# A nanobody against a PepSY domain-containing protein

The surface that this nanobody covers on its target, a PepSY domain-containing protein from Alphaproteobacteria, has three parts: a hydrophobic loop near the N-terminus, a largely acidic strand near the C-terminus, and a glutamate on a nearby helix. All structures and effects on binding described here are computed, and however plausible they look, none has been measured.

Target sequence: MKKTLLAAIMMLAAVPAFAEPSCNPGAELTPIWQSIKTFEDEGGEVMSFKINGGGCYEIYGKVDGANMEVFFDPNTGEELDRIEA

Starting nanobody: QVQLQESGGGLVQAGGSLRLSCAASGRTLRHYAMGWFRQAPGKEREFVAAIRSGGAPLYDADSVKGRFAISRDNAKNTVYLQMNSLKPEDTAVYYCAAYRSGTRYFTEENVAYWGQGTQVTVSS

Folding the sequences together gives this model.
């Protein structure tokens, strides 16, 4: 027998939140090591790096004991946002 | 610890402009999402605007309606709120906020550090 759960459709849309950043990589990208070096110089521990689905450089790493997704603009190498994983 | 100090508040005529500043000491703000809240007498403190570490802004659309602009200068460790076309209903104490690192939601419970507030009074 299938279990059917009715989803409660309620008013959660008013909470202020950012979506993950979107990037638009250009013809010449900053070196990926620049973002990694910046993150490590500030005490971060890199666990993985990728160019994500939004086109940003993304470091998954540890900062002060928390797992963090940190986003960089591939055109400038500057940090755009960080989100606790 | 971080200390946040607001400035730039005061009395202004309706239709006027003010620029609020929030200077931080003790720690760089560059990895923090930052925000502004306000509290009118007898009302709950409400969200006004937030800004990502990379500078992308978020506004409370109903109250702001394109009249306010949040910005940051990480070299000066300072966040700004430019307020234009001010109305008497913008009268409130304005608070600078630094959110805990990595938050997705910019509600009061995710604020790690508050400023002391600066009074903005808009006369009719």
């Amino acid at each position: 027998m299938k279990k059917t759960l009715l989803a409660a459709i309620m008013m959660l849309a008013a909470v202020p939140a950012f979506a993950e950043p979107s990037c638009n990589p250009g013809a010449e990208l900053t070196p990926i090591w620049q973002s990694i070096k910046t993150f490590e110089d500030e005490g971060g521990e890199v666990m993985s790096f990728k160019i994500n689905g939004g086109g940003c450089y993304e470091i998954y790493g540890k900062v002060d004991g928390a797992n963090m997704e940190v986003f960089f603009d591939p055109n400038t190498g500057e940090e755009l946002d960080r989100i606790e994983a | 610890q971080v200390q946040l100090q607001e400035s730039g508040g005061g009395l202004v005529q309706a239709g006027g402009s003010l620029r609020l500043s929030c200077a931080a000491s003790g720690r760089t703000l560059r990895h923090y999402a930052m925000g502004w809240f306000r509290q009118a007498p007898g009302k709950e403190r409400e969200f006004v605007a937030a800004i990502r570490s990379g500078g992308a802004p978020l506004y409370d659309a109903d109250s702001v309606k394109g009249r306010f602009a949040i910005s940051r200068d990480n070299a000066k460790n300072t966040v700004y709120l430019q307020m234009n076309s001010l109305k008497p209903e913008d009268t409130a104490v304005y608070y600078c906020a630094a959110y805990r690192s990595g938050t997705r939601y910019f509600t009061e419970e995710n604020v790690a550090y508050w400023g002391q507030g600066t009074q903005v009074t808009v006369s009719s």

Numbering runs sequentially along each chain and follows no antibody scheme. In the starting design, the binder's Phe47, Ala50, Leu58, Tyr105 and Phe106 surround the target loop from Val15 to Phe18. Along the target strand, the binder's Gly54 and Gly102 make backbone hydrogen bonds with Leu80 and Glu84, while its Arg52 and Arg100 form salt bridges with Asp81 and Glu84. Arg30 and His31 of CDR1 reach Glu42 on the target helix.

## CDR3 at the hydrophobic loop

Trial 1 makes the change F106R, which is predicted to destabilize the complex greatly. The binder's Phe106 lies against target Pro16, Ala17 and Phe18 and shares a backbone hydrogen bond with Pro16. The arginine variant has no reliable pose, possibly because a charge is poorly accommodated among these nonpolar residues.

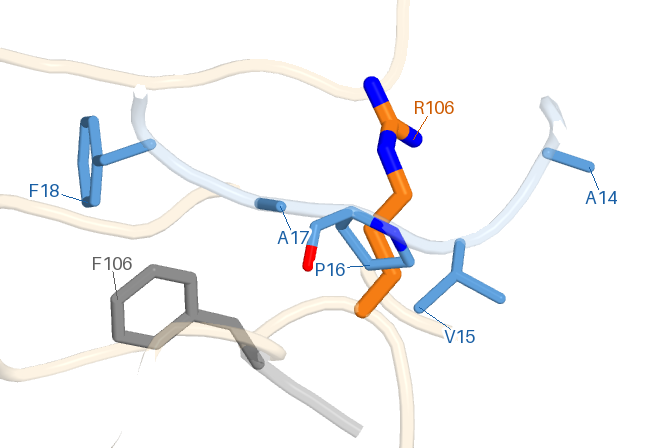
F106R laid onto the earlier pose near target Pro16, Ala17 and Phe18, with the old side chain gray, the new one orange and target residues blue. The close-ups each come from a single predicted structure, whose polar contacts are dashed; the discussion ignores those that don't recur across predictions.

In trial 2, F106A is predicted to bind better, and it becomes the best design so far. Ala106 gives up target Ala17 but keeps the backbone bond and the packing against Pro16 and Phe18. Elsewhere in the binder, Ala33 now meets Phe18, Arg104 forms a backbone hydrogen bond with it, and Thr107 touches Pro16. Removing the ring may let the target loop settle more closely against the nanobody.

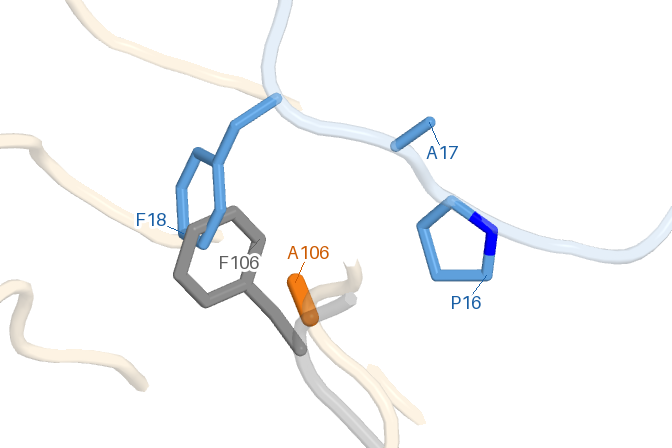
F106A beside target Pro16, Ala17 and Phe18.

Trial 3 combines S101G and A106G, and the variant is predicted to bind far worse. The binder's Ser101 only grazes target Met68, Arg82 and Glu84, whereas Ala106 holds the loop. The variant cannot be placed with confidence. Glycines could loosen CDR3, and the methyl group at 106 may be missed, but these effects are not separated.

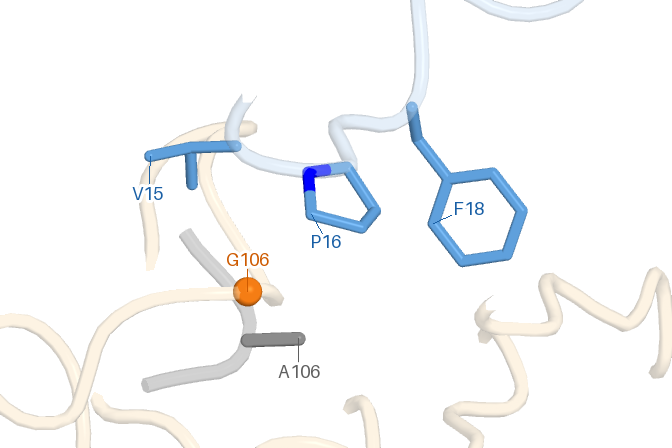
A106G beside target Val15, Pro16 and Phe18.

## The acidic strand and its surroundings

Trial 4, R52W with R100Y, is predicted to destabilize the complex severely. The changes remove the binder's salt bridges to target Asp81 and Glu84, and Arg52 also contacts Phe18, Pro21 and the Ala19 backbone. No dependable pose emerges. Bulky neutral rings are probably poor substitutes for positive charges facing an acidic strand.

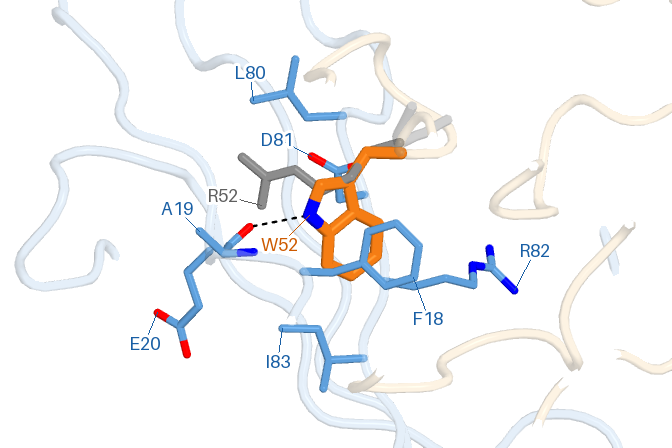
R52W among target Phe18, Ala19, Asp81 and Ile83.

With H31W and Y105W, trial 5 is predicted to bind much worse. The binder's His31 hydrogen-bonds to target Glu42, Glu79 and Arg82, while Trp31 merely rests on Glu79, and neighboring Arg30 loses its salt bridge to Glu42. Trp105 covers target Val15 and Ala17 as the tyrosine does, so position 31 is the likelier cause.

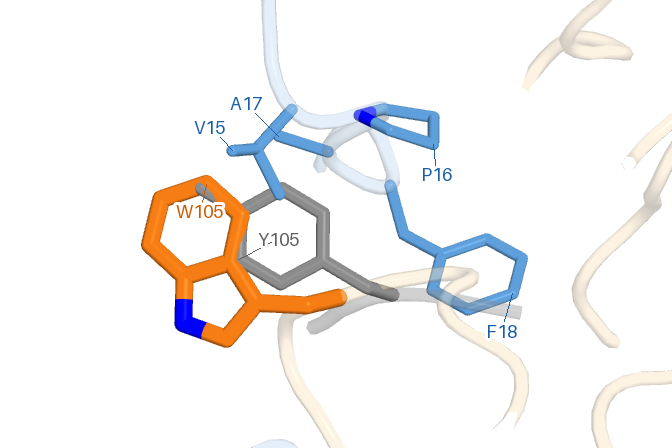
Y105W beside target Val15, Pro16 and Ala17.

Trial 6 introduces S53W and S101I, which together are predicted to stabilize the complex. At binder position 53, a hydrogen bond to the target's Leu80 backbone gives way to tryptophan packing against Glu79. Ile101 leans on target Arg82, which serine hardly reaches. Both new residues may use the nonpolar stems of these charged side chains, though neither can be credited alone. Both are carried forward with F106A.

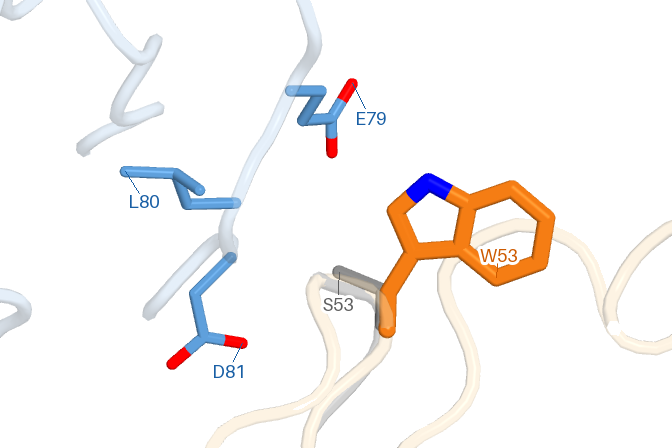
S53W beside target Glu79, Leu80 and Asp81.

## CDR2 and its neighbors across loop and strand

In trial 7, L58D and Y105I give a design predicted to bind worse. The binder's Leu58 spans target Pro16, Ala17 and Phe18, but Asp58 reaches only Phe18. Ile105 retains target Val15 and Ala17, and Trp53 gains a hydrogen bond to the Glu79 backbone. Reduced hydrophobic cover at 58 is a plausible cost.

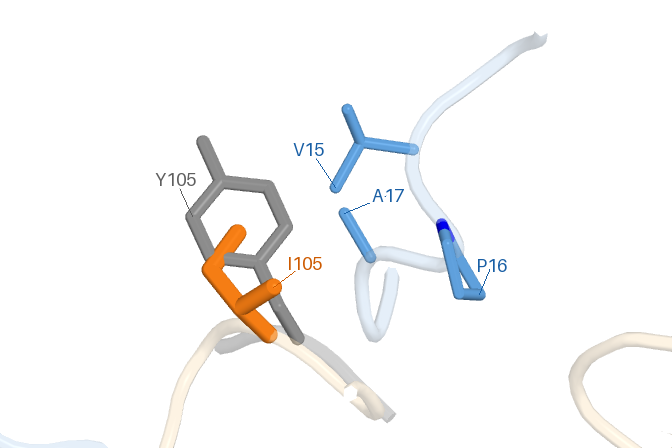
Y105I beside target Val15, Pro16 and Ala17.

Trial 8 pairs L58M with G102R and is predicted to destabilize the complex greatly. The changes replace the leucine on the target loop and the glycine bonded to the backbone of target Glu84. Methionine is the milder substitution, which casts suspicion on Arg102, but there is no trustworthy pose to confirm this.

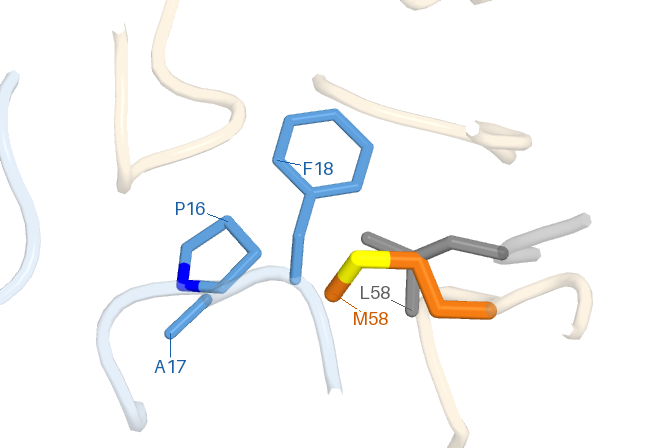
L58M beside target Pro16, Ala17 and Phe18.

Trial 9 makes H31N and the reversion W53S, and is predicted to bind far worse. Asn31 keeps none of the histidine's contacts, and the salt bridge from binder Arg30 to target Glu42 disappears. Ser53 hydrogen-bonds to target Asp81 and the Leu80 backbone, and binder Arg104 pairs with Glu69, but these gains apparently do not compensate.

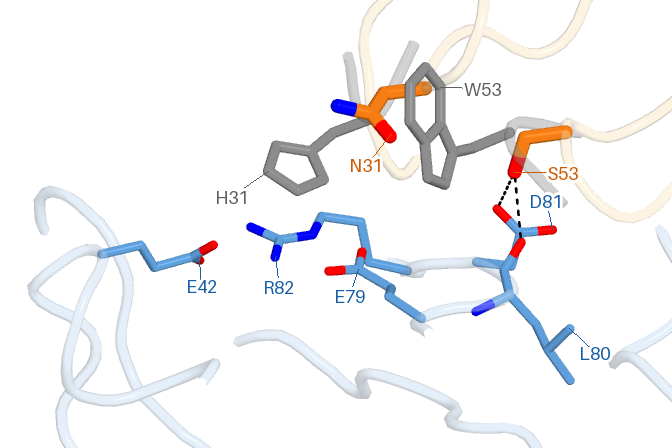
H31N and W53S with target Glu42, Glu79, Leu80, Asp81 and Arg82.

H31N returns alongside R52H in trial 10, and the pair is predicted to destabilize the complex strongly. Asn31 again has no lasting contact, and Arg30 again lets go of target Glu42. His52 still touches target Phe18 and Asp81, with a hydrogen bond replacing the salt bridge. The binder's Trp53 shifts from Glu79 to Leu80 and Asp81, and Gly54 loses its backbone bond to Leu80, suggesting that both CDR1 and CDR2 are disturbed.

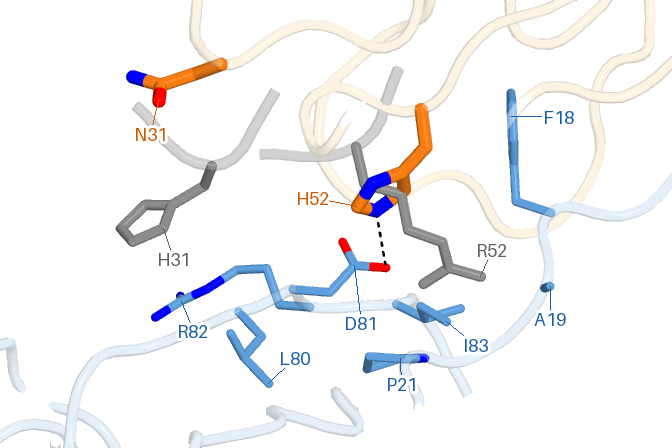
R52H and H31N with target Phe18, Leu80, Asp81 and Arg82.

Trial 11 tests L58N alone, which is predicted to bind worse. Asn58 makes no steady contact where leucine covers target Pro16, Ala17 and Phe18, although binder Thr103 now meets Phe18. As with aspartate in trial 7, a polar side chain seems ill suited to this nonpolar patch.

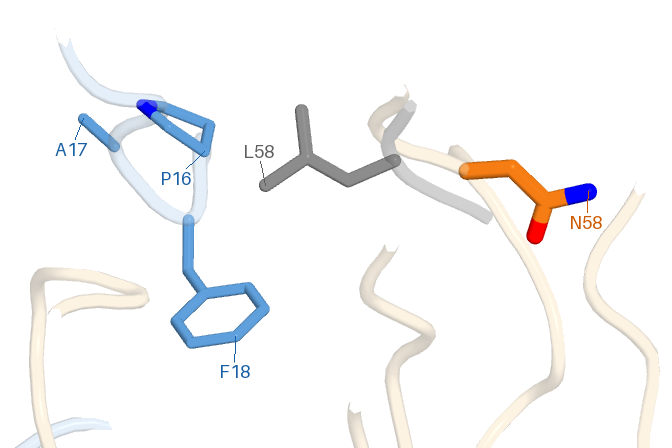
L58N beside target Pro16, Ala17 and Phe18.

## CDR3 at the end of the strand

The changes of trial 12, I101K and G102D, are predicted to destabilize the complex greatly. Lys101 loses the packing on target Arg82, perhaps through charge repulsion. Asp102 keeps the backbone bond to target Glu84 and adds contact with Met68 and Arg82. The binder's Arg52 and Arg104 also gain polar contacts, but Arg30 and His31 release Glu42, and Gly54 releases Leu80. The local gains may come at the expense of the overall fit.

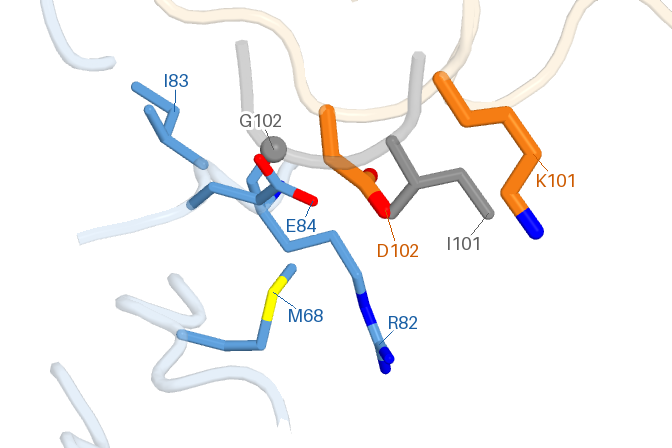
G102D and I101K with target Met68, Arg82, Ile83 and Glu84.

Trial 13, I101G with A112D, is predicted to bind much worse. Gly101 no longer rests on target Arg82 and only brushes Glu84. The binder also loses the bond from His31 to Glu42 and the contact of Thr107 with Pro16. Position 112 has no steady target contact before or after, which points toward the missing isoleucine, though an indirect effect of Asp112 remains possible.

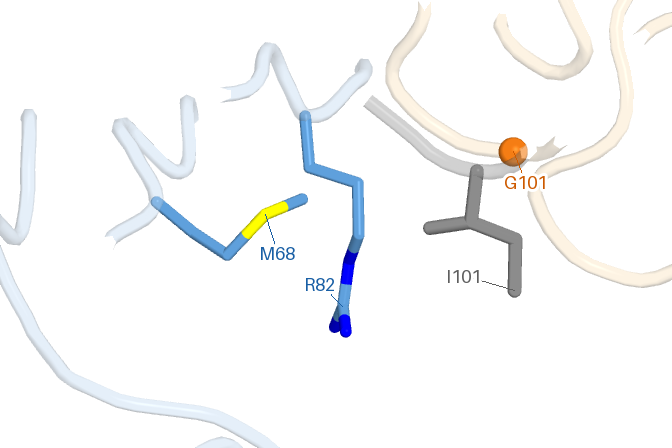
I101G beside target Met68 and Arg82.

## CDR1 and the junction of loop and strand

Trial 14 introduces A33K and R52Q, and the design is predicted to bind far better. Lys33 keeps the alanine's contact with target Phe18 and adds a salt bridge to Asp81 and a hydrogen bond to the Arg82 backbone. Gln52 gives up the arginine's salt bridge and Phe18 packing, but still touches Asp81 and bonds to the target's Ala19 backbone. The charge facing Asp81 thus moves from CDR2 to CDR1, where it may be better placed to join loop and strand. Both changes enter the best design so far.

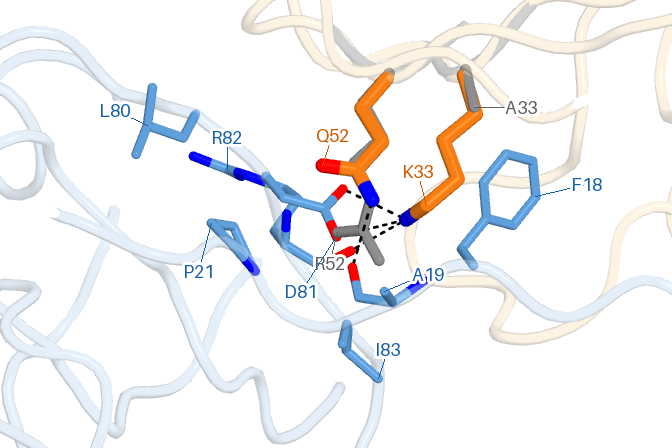
R52Q and A33K with target Phe18, Ala19, Asp81 and Arg82.

In trial 15, H31E and A106I are predicted to destabilize the complex severely. No reliable pose is available to explain this. Glu31 would put a negative charge near target Glu42 and Glu79, and branched Ile106 might fit poorly against Pro16 and Phe18. Size alone is not the rule at 106, since phenylalanine is accommodated in the starting design.

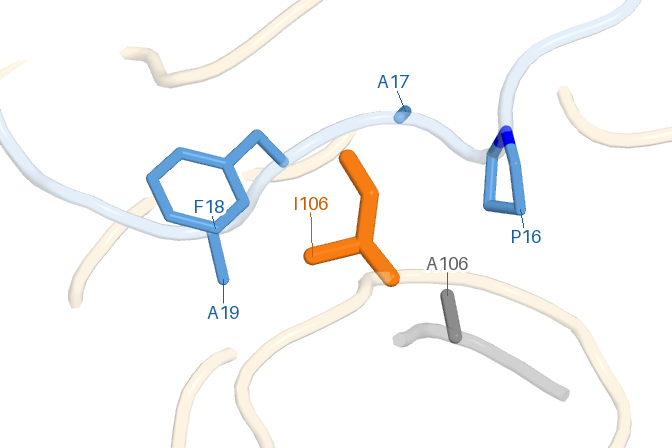
A106I beside target Pro16, Ala17, Phe18 and Ala19.

Trial 16 carries K33N and R104K and is predicted to bind far worse. Asn33 stays on target Phe18 but loses the links to Asp81 and Arg82. Lys104 preserves the contacts with target Phe18 and Ile83 but drops the hydrogen bond to the Glu84 backbone. The binder's Gln52 trades packing on Asp81 for a hydrogen bond, and CDR1 loosens its hold on Glu42. Either change could contribute.

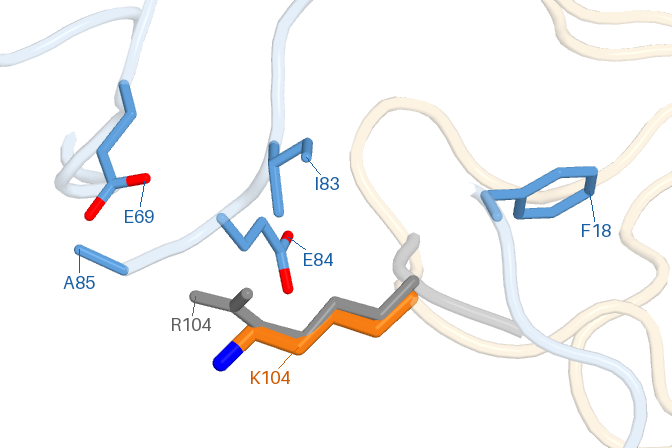
R104K with target Phe18, Glu69, Ile83 and Glu84.

## Along the strand and out to the helix

Trial 17 replaces two glycines through G54E and G102Y, and is predicted to destabilize the complex greatly. Glu54 loses the backbone bond to target Leu80. Tyr102 keeps its bond to target Glu84 and adds packing on Met68, Arg82 and Ile83, yet the binder's Arg30 and His31 both detach from Glu42. As in trial 12, a side chain at 102 may tilt the nanobody away from the helix, although that position is never changed alone.

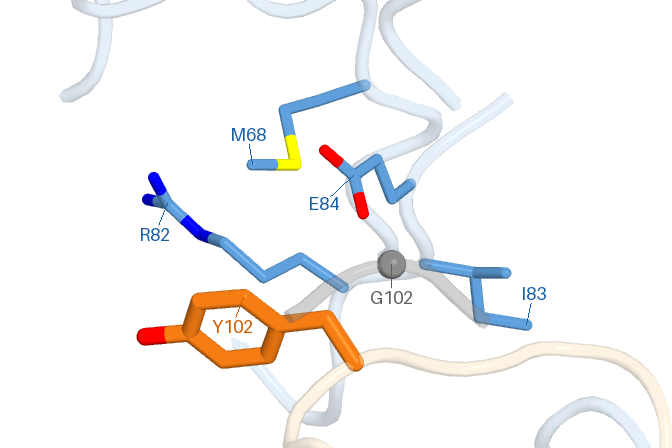
G102Y with target Met68, Arg82, Ile83 and Glu84.

With R30K and the reversion K33A, trial 18 is predicted to bind much worse. Lys30 maintains the salt bridge to target Glu42, though without the arginine's packing. Ala33 touches only target Phe18, leaving Asp81 with a new hydrogen bond from Gln52 but no salt bridge. Together with trial 16, this suggests that Lys33 matters, without isolating it.

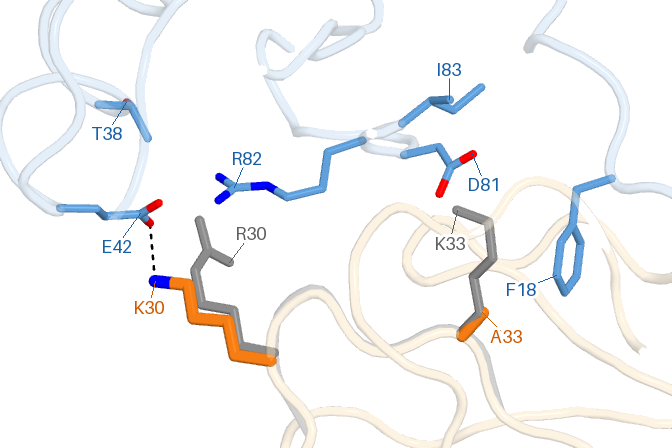
K33A and R30K with target Phe18, Glu42, Asp81 and Arg82.

Trial 19 makes I101F and T103E, which are predicted to destabilize the complex. Phe101 loses the packing on target Arg82 and only skims Met68 and Glu84. Glu103, like threonine, scarcely touches target Phe18, and binder His31 gains packing on Glu79. The ring may fit against Arg82 less well than isoleucine, and extra negative charge may be unwelcome near an acidic surface.

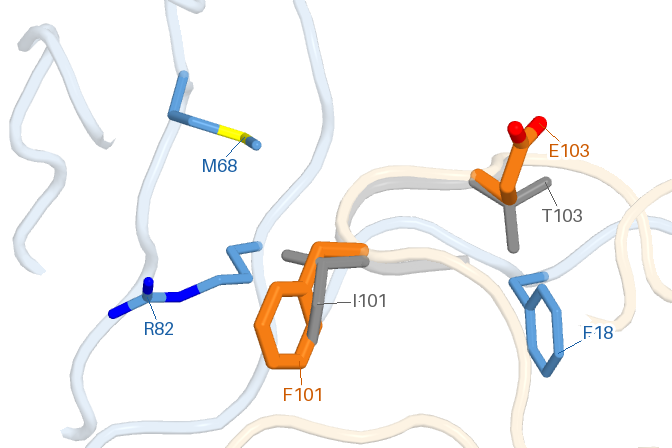
I101F and T103E with target Phe18, Met68 and Arg82.

## The whole interface

The best design overall comes from trial 14. It carries A33K, R52Q, S53W, S101I and F106A, has a confidently modelled interface, and is predicted to bind far better than the starting nanobody.

Final nanobody: QVQLQESGGGLVQAGGSLRLSCAASGRTLRHYKMGWFRQAPGKEREFVAAIQWGGAPLYDADSVKGRFAISRDNAKNTVYLQMNSLKPEDTAVYYCAAYRIGTRYATEENVAYWGQGTQVTVSS

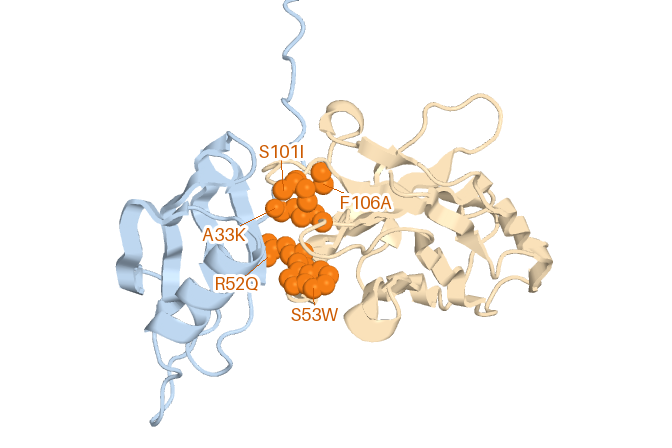
The final complex, with the target pale blue, the binder pale orange and the side chains that differ from the start as orange spheres.

At the target's Val15 to Phe18 loop, the predictions favor close, nonpolar cover. The clearest evidence, from single changes, is for alanine at binder position 106 and leucine at 58. Phe47, Ala50, Tyr99, Tyr105 and Thr107 complete that cover, and Arg104 links the loop to the strand.

Along the strand, they favor positive charges opposite target Asp81 and Glu84, supplied by Lys33, with neutral Gln52 beside it, and by Arg100. They also favor Trp53 and Ile101 packing against target Glu79 and Arg82, and glycines at 54 and 102 for the backbone bonds. At the helix, the binder's Arg30 and His31 should stay on Glu42. These preferences rest on paired changes and are less certain for any single position.

The predictions argue against arginine at 106, polar residues at 58, replacing His31, adding glycines to CDR3, and leaving target Asp81 without a positive partner. They also discourage gaining contacts at the expense of target Glu42, since every variant that loses a polar bond to it is predicted to bind far worse.